# A nanobody against a bacterial EthD family reductase

The target is a bacterial reductase of the EthD family, and the sequence used here may represent a single domain.

Target sequence: MIKVSVFYPNEEGKTFDMAYYLDKHVPLVSKTLGAALKDSSYEKGLAATEPDTPAPYVAIASLYFESMEEFGKAFEQAAPTLMADLPNFTDIEPVGQISEVMG

Starting nanobody (VHH): QVQLVESGGGLVQAGGSLRLSCAASGFTLRSAIVWWYRQAPGKEREWVAAIIVNSDSTWYADSVKGRFTISRDNAKNTVYLQMNSLKPEDTAVYYCNVFNFPSLANYYSYWGQGTQVTVSA

Backbone model:
């Protein structure tokens, strides 16, 4: 199983419209990735674990695919649509990570 | 300008070997995922192999596992597909596709034009 994590860094002067994200972008993710998206979660950052430290990320997405093959095919066709929607809710540059689920 | 160019295809007898190249210009493969696909006449395009260039993590379709190996040469900005123990069933046009993955905000997908591999019985 392959996990794609998308982190939206908490940066001074940047904005993130959580309402649009949940109401418009999240459904678009499901629609464009289709059946290849086996599971997903969307998180709002609350705090860092260190004292007096804001959450390092305002939002985190976790996207699950059965295999590298399914991820590659689905994301290749979906990415232009998803990228075009980013300016509608944020000026944060997201950070992506591709992981293999080990447990 | 971004370009991907496949090369190294040709005619080979069954049991032989070929090395395909996927050479990139206009961006670096160091942060990319490189995908190999193939398409035989009258068939759907099928996935063959993938590499995350940064980590050298590799994946192979069951039909090629143990026979094909992906490698990279960062100095030449090139990924290779070493194909050993070739079978007539491996006959296809081979394509590389790359995610340019420096961030999701700058995501690009690029395809090469393909290179023909023909394996005679």
């Amino acid at each position: 199983m392959i996990k794609v994590s998308v982190f939206y860094p908490n940066e001074e002067g940047k904005t993130f419209d959580m309402a649009y994200y949940l109401d418009k972008h999240v459904p678009l993710v499901s629609k464009t990735l289709g059946a290849a998206l086996k599971d997903s979660s969307y998180e709002k950052g609350l705090a860092a674990t260190e004292p007096d430290t804001p959450a390092p990320y305002v939002a985190i997405a976790s996207l699950y695919f059965e295999s590298m093959e399914e991820f590659g095919k689905a994301f290749e066709q979906a990415a232009p649509t998803l990228m075009a929607d980013l300016p509608n809710f944020t000026d944060i540059e997201p950070v992506g990570q591709i992981s293999e689920v080990m447990g | 300008q971004v370009q991907l160019v496949e090369s190294g295809g040709g005619l080979v007898q069954a049991g032989g070997s070929l090395r395909l190249s996927c050479a990139a210009s206009g961006f670096t493969l160091r942060s990319a995922i490189v995908w190999w696909y193939r398409q035989a006449p009258g068939k759907e395009r099928e996935w063959v192999a993938a590499i995350i260039v940064n980590s050298d993590s590799t994946w192979y379709a069951d039909s090629v596992k143990g026979r094909f190996t992906i490698s990279r040469d960062n100095a030449k900005n090139t990924v290779y597909l070493q194909m050993n123990s070739l079978k007539p069933e491996d006959t296809a046009v081979y394509y590389c596709n790359v995610f340019n993955f420096p961030s999701l905000a700058n995501y690009y997908s690029y395809w090469g034009q393909g290179t023909q591999v023909t394996v005679s019985a």

Numbering runs sequentially along each chain, without an antibody numbering scheme. The site combines a helical face, running from target M68 to L86, with neighboring strands bearing V4, V6, G96 and I98, and a loop containing E93 and P94.

The starting nanobody sets W35, I52 and W59 around target M68, with framework W47 against E69. Its CDR3 residues F99, F101, L104 and Y107 gather around target F75, while S109 and W111 form hydrogen bonds with E76.

All structures and binding effects described here are computed, and none has been measured. Each variant is made from the current lead, meaning the best design so far, and compared with it.

## The helical face and the E93 loop

W59V, in CDR2, gives a much poorer predicted binder. The tryptophan rests against target M68, whereas the valine variant cannot be placed on the target with confidence. A broad ring suits methionine's flexible, polarizable side chain, and valine probably lacks the reach to cover it.

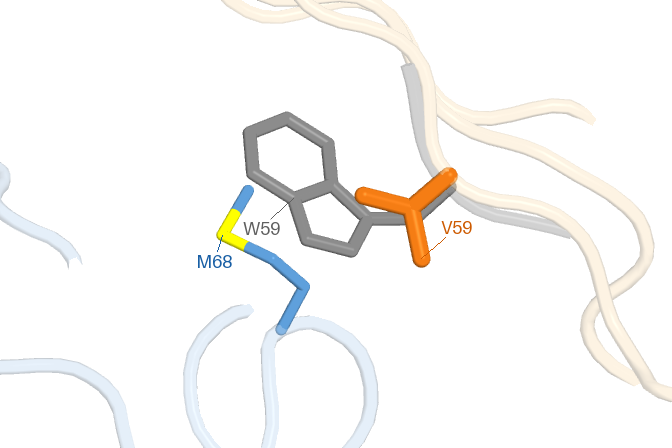
W59V near target M68, overlaid on the earlier pose, with the old side chain gray, the new one orange and target residues blue. Here and below, any dashes link polar atoms that lie close in one sampled model; some don't hold up in repeat predictions, and the text doesn't count them.

With N97F, at the base of CDR3, predicted affinity is essentially unchanged. Asparagine only grazes target E76, while phenylalanine lies against it. Binder W35 gains a hydrogen bond to the M68 backbone and L104 reaches P94, but F99 loses its contact with E76 and S109 its hydrogen bond. Gains and losses may cancel, and the starting design remains the lead.

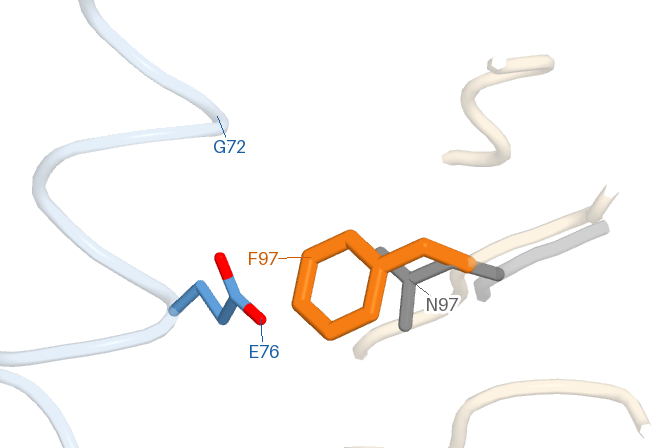
N97F with target G72 and E76.

The CDR3 variant Y107F is expected to be a stronger binder. Phenylalanine keeps the tyrosine's contacts with target F75, A79 and M83 and adds E76, although binder I33 loses I98 and F99 loses F71. This largely nonpolar patch plausibly favors a ring with no hydroxyl to satisfy. The variant becomes the current lead.

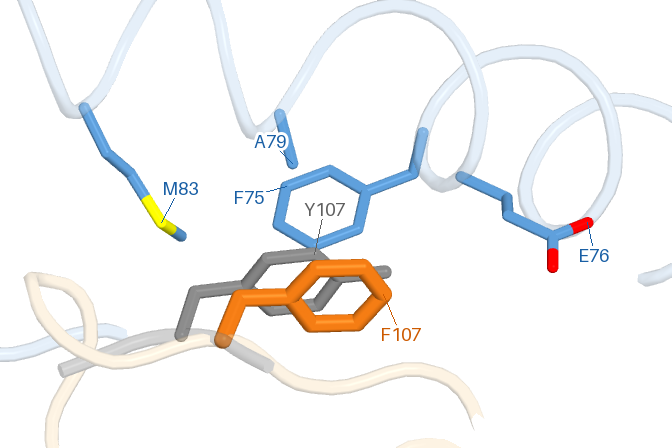
Y107F with target F75, E76, A79 and M83.

Predicted affinity increases with S103R, also in CDR3. Serine's hydrogen bond to target E93 gives way to a salt bridge, and the target M83 contact passes from binder F107 to L104. Pairing a long, positive side chain with the glutamate is the likely benefit. The lead now carries S103R+Y107F.

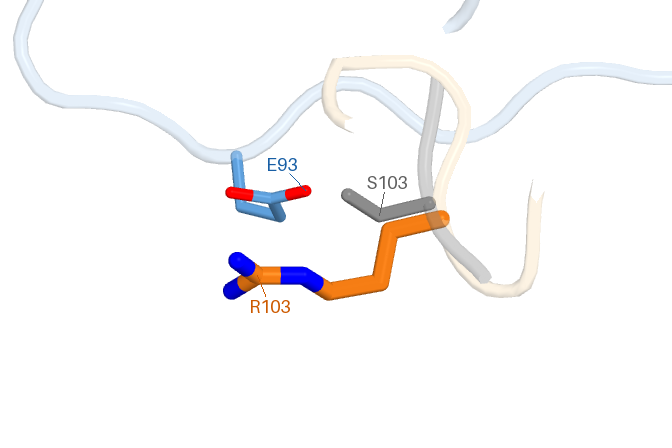
S103R with target E93.

## The surface around F71 and G72

W35N, in the CDR1 region, yields a poorer predicted binder. Tryptophan covers target M68, F71 and G72, but asparagine makes no lasting contact, and binder F101 picks up I98. Because glycine has no side chain, a flat ring can lie close to the helix there, a fit that a small amide probably cannot reproduce.

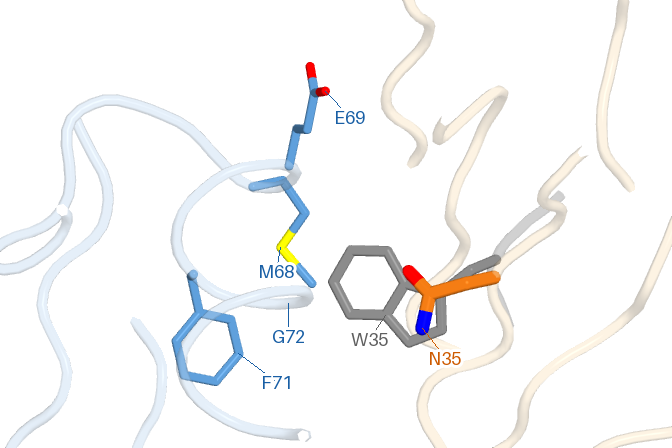
W35N with target M68, E69, F71 and G72.

W35Y+W59I+F101L, spanning all three CDRs, is expected to be a much weaker binder, and no reliable complex emerges. Both tryptophans on target M68 become smaller, and F101, which only brushes I98 in the lead, loses its ring. Reduced cover of M68 is a plausible cause, but the changes cannot be judged separately.

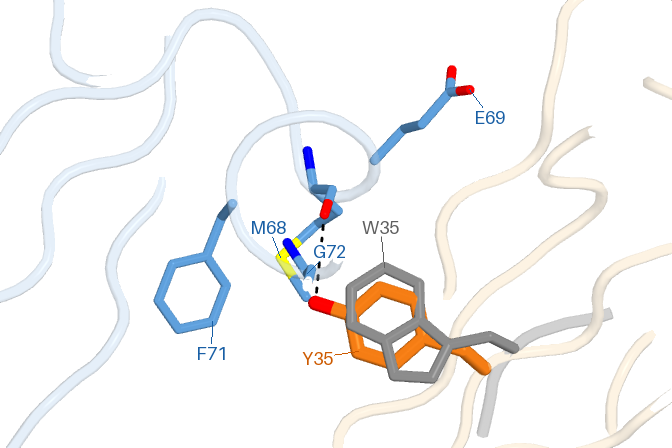
W35Y, from the combined variant, with target M68, E69, F71 and G72.

For F99S, in CDR3, predicted affinity decreases sharply. The phenylalanine spans target G72, F75 and E76, while serine holds no steady contact. Binder F101 gains F71 and F75, and P102 gains V4, but R103 stops packing against E93 and L104 leaves V6 and M83. The ring seems both to cover the helix and to position the rest of the loop.

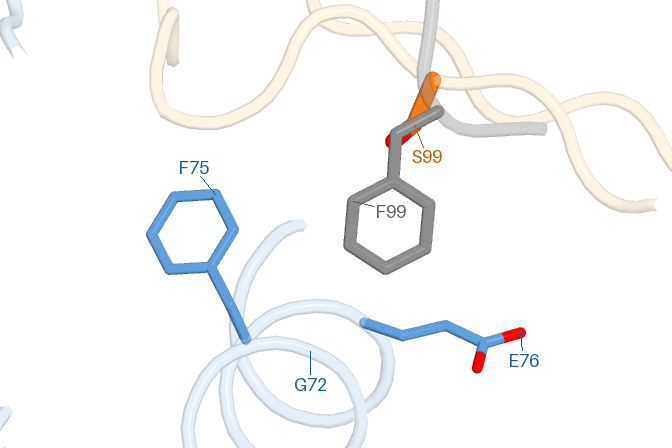
F99S with target G72, F75 and E76.

## The middle of CDR3

R103I is a far poorer predicted binder. The salt bridge to target E93 disappears, and isoleucine merely skims P94. New contacts from binder I33 and F101 to the target strands come with the loss of F107 and S109 packing on E76. A branched hydrocarbon offers glutamate neither a charge nor a hydrogen bond, which likely explains part of the decline.

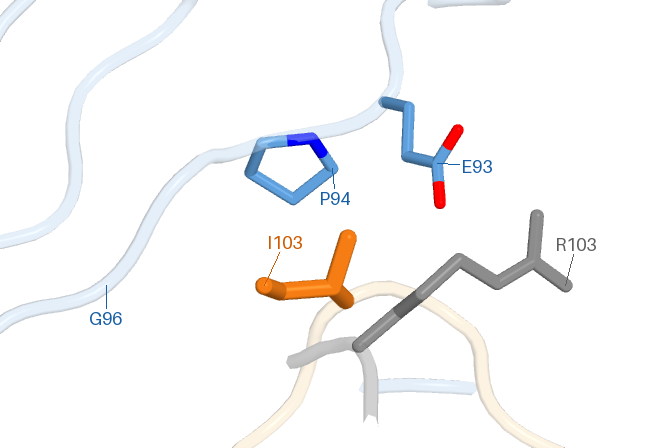
R103I with target E93, P94 and G96.

At the next position, L104Y is expected to be a far weaker binder. Leucine nestles among target V6, M83 and P94, whereas tyrosine finds no consistent contact; binder P102 takes up M83 instead. Burying a hydroxyl without a partner could be costly in this nonpolar recess, although this variant alone cannot separate polarity from size.

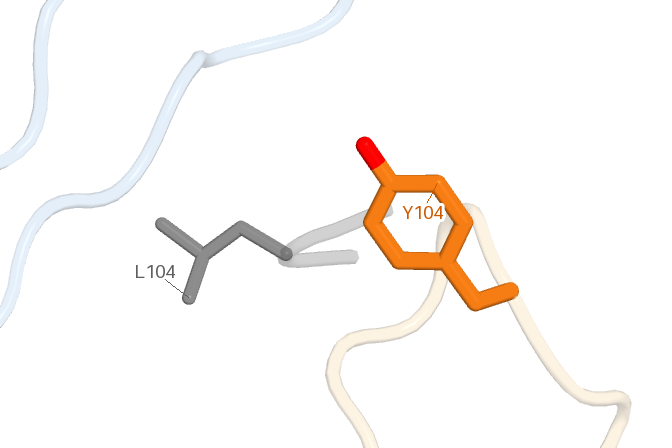
L104Y, with the earlier binder overlaid on the new pose and no target residue near enough to draw.

F107S brings a large decrease in predicted affinity. The ring's contacts with target F75, E76 and A79 vanish, serine supplies no steady replacement, and the nanobody adopts a different pose. Taken with the earlier tyrosine comparison, this suggests that the position needs nonpolar bulk against the helix.

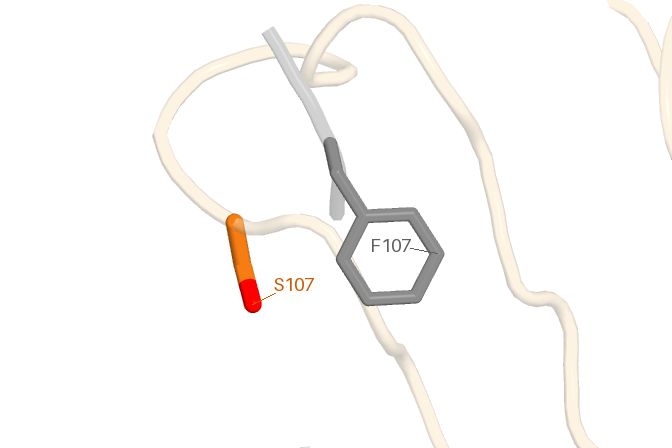
F107S, with the earlier binder overlaid on the new pose and no target residue near enough to draw.

## CDR2 and the M68 patch

The W59K variant is a much poorer predicted binder. Lysine still touches target M68 and even adds a salt bridge to E100. An exposed ion pair competes with water, however, and a thin, flexible chain covers less than an indole ring. As with valine, the loss of that broad surface probably dominates.

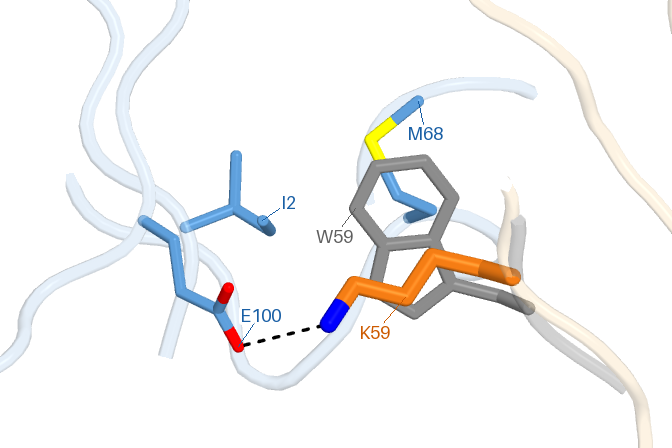
W59K with target I2, M68 and E100.

Predicted affinity decreases greatly with I52T+N97G+R103W, which alters CDR2 and CDR3. In the lead, I52 contacts target M68, N97 lies at the edge of E76, and R103 pairs with E93; the variant has no trustworthy pose. Added polarity, a looser backbone and the missing charge could each contribute.

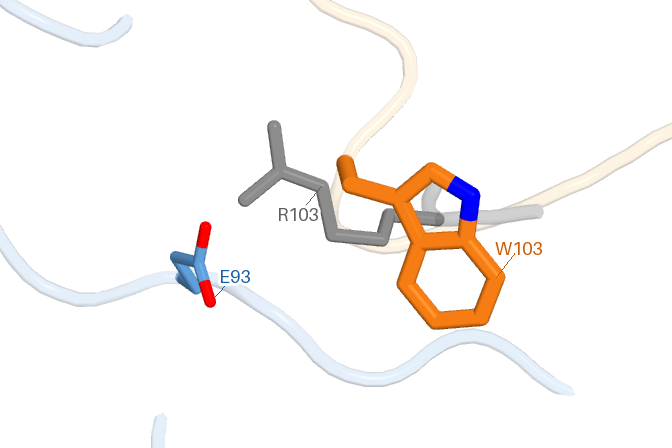
R103W, from the combined variant, with target E93.

I52D+W59Y+F107M is expected to be a much weaker binder, again without a dependable pose. It puts a charge and a smaller ring at the positions that meet target M68, and a flexible chain where F107 meets F75, E76 and A79. Aspartate seems ill suited to methionine, but its individual effect is unresolved.

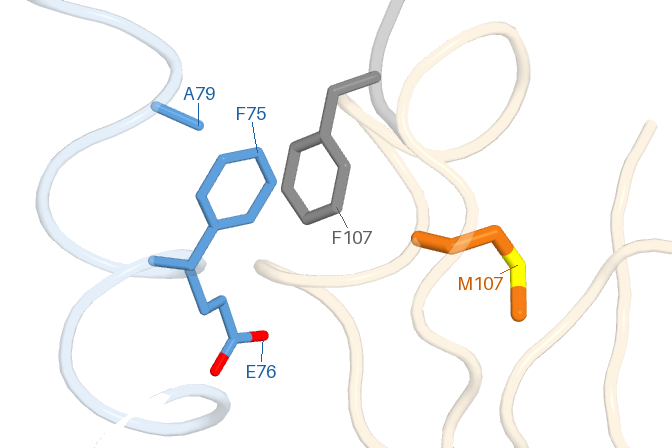
F107M, from the combined variant, overlaid on the earlier pose with target F75, E76 and A79.

## CDR3 between E76 and P94

F99L makes a far poorer predicted binder. Leucine keeps target F75 but gives up G72 and E76, while binder I33 gains M68 and F101 gains I98. Since both serine and leucine fall short, the position appears to need the flat breadth of a ring as well as nonpolar character.

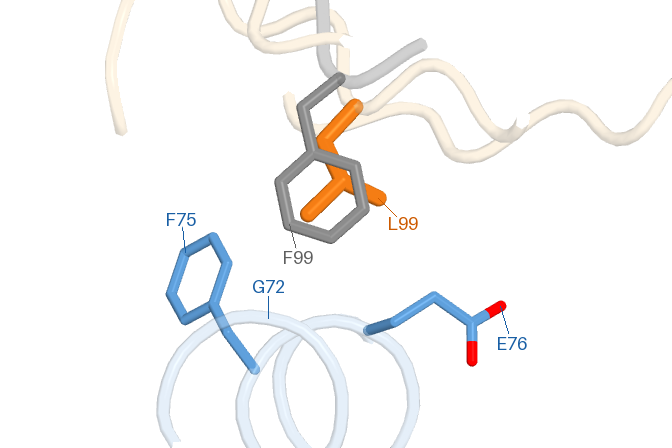
F99L with target G72, F75 and E76.

With R103F, predicted affinity decreases. The ring trades the salt bridge with target E93 for packing on F75 and P94. Binder I33 and F101 gain strand contacts, while F99 loses F75 and F107 loses E76. The ring's new packing may explain why the decline is smaller than with isoleucine, though neither residue can pair with E93.

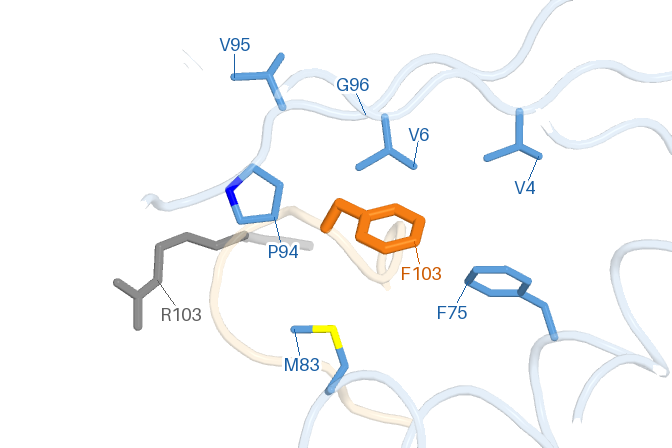
R103F, with the earlier binder overlaid on the new pose, near target F75, M83 and P94.

N97H is expected to be a far weaker binder. Histidine presses on target E76, which asparagine hardly reaches. Binder I33, F99 and F101 gain contacts, but packing is lost between R103 and E93, L104 and V6, and F107 and E76. CDR3 may be displaced, although size alone is an unlikely reason, since phenylalanine is tolerated in the starting design.

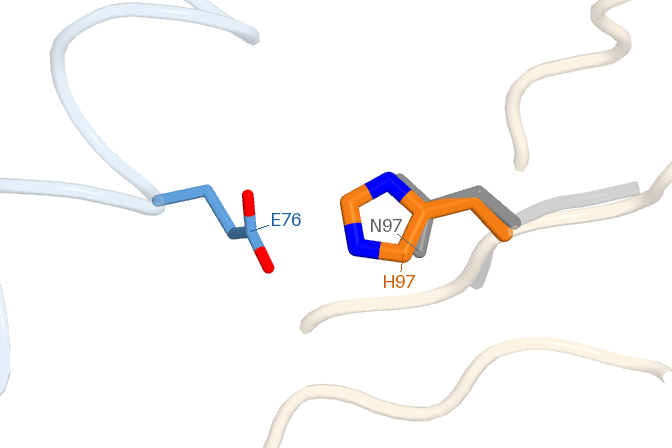
N97H with target E76.

## The strands and the margins of the site

D56G+S57D+L104F, combining CDR2 and CDR3 changes, is a better predicted binder. Positions 56 and 57 have no steady target contact before or after. F104 retains leucine's contacts with target V6, M83 and P94 and extends to V4, F75, V95 and G96. Binder I33 also gains F71, F101 gains F75, and A105 gains P94.

Fuller occupation of the recess between helix and strands is a plausible explanation, and the fit of this ring suggests that tyrosine's difficulty lies in its hydroxyl. No variant isolates L104F, however, so the CDR2 changes may contribute indirectly. All three pass into the current lead.

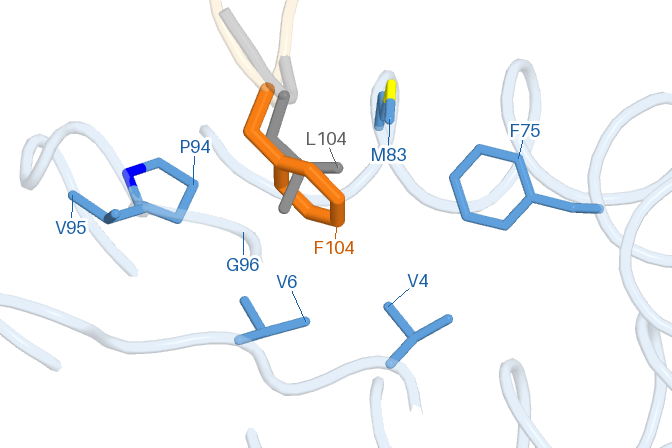
L104F, from the combined variant, with target V4, V6, F75, M83, P94, V95 and G96.

Predicted affinity decreases steeply with N97Y. Tyrosine makes fuller contact with target E76 than asparagine does, but binder F99 loses G72 and E76, and I52 loses M68. Binder I33 gains I98, and W35 gains a hydrogen bond to the M68 backbone. The ring may crowd F99, yet the contacts do not explain why it fares so much worse than phenylalanine does in the starting design.

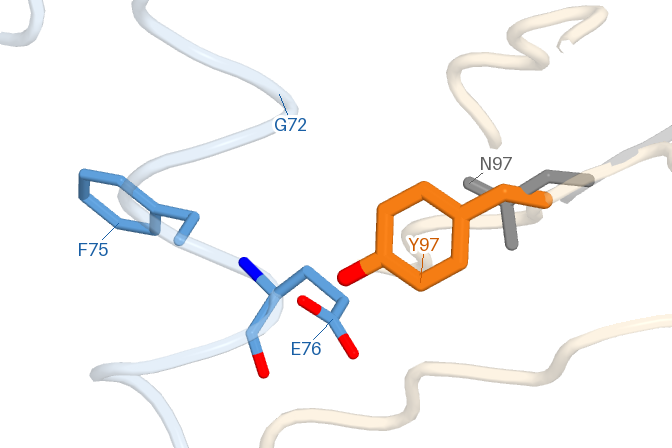
N97Y with target G72, F75 and E76.

N54A, in CDR2, leaves predicted affinity about the same. Neither asparagine nor alanine engages the target steadily, consistent with a position outside the interface. The lead keeps N54.

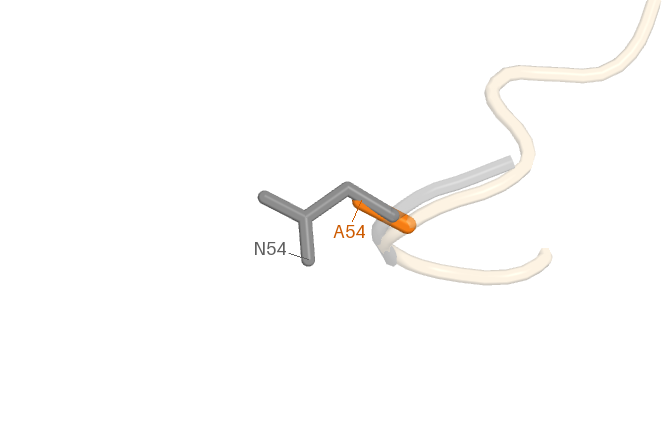
N54A, with no target residue near enough to draw.

## What the target wants from a binder

The best design carries D56G+S57D+S103R+L104F+Y107F. It is expected to be a much stronger binder than the starting nanobody, and its interface is modelled with confidence.

Final sequence: QVQLVESGGGLVQAGGSLRLSCAASGFTLRSAIVWWYRQAPGKEREWVAAIIVNSGDTWYADSVKGRFTISRDNAKNTVYLQMNSLKPEDTAVYYCNVFNFPRFANFYSYWGQGTQVTVSA

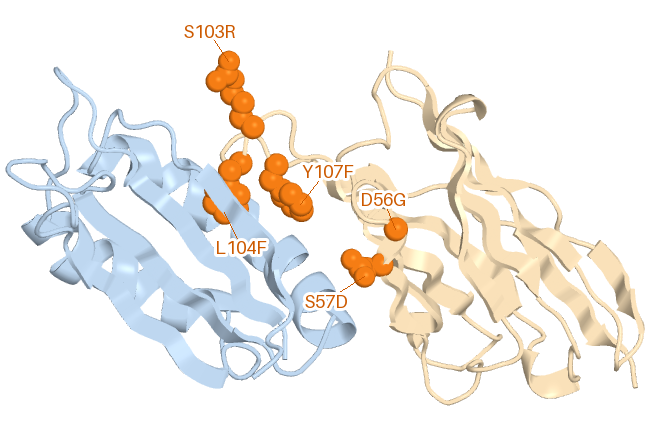
The final complex, with the target pale blue, the binder pale orange and side chains that differ from the start as orange spheres.

The predictions favor broad aromatic cover of the target's helical face: binder W35 over M68, F71 and G72, W59 on M68, F99 across G72, F75 and E76, and F107 against F75, E76, A79 and M83. They also favor the design with F104 in the recess around target V4, V6 and P94, although that change is tested only in combination.

At the polar margins, arginine is the preferred residue among those tried at binder position 103. Charge pairing with target E93 is the likely reason, though the final model shows only packing between them. Binder S109 and W111 retain hydrogen bonds to E76, but their importance is untested.

The predictions argue against shrinking the rings at binder positions 35, 59, 99 and 107, placing tyrosine at 104 or 107, or making 103 nonpolar. Position 97 gains nothing from the rings tried, and histidine and tyrosine there are strongly disfavored. An added contact, even a salt bridge, is a poor guide when it comes at the expense of the surrounding aromatic fit.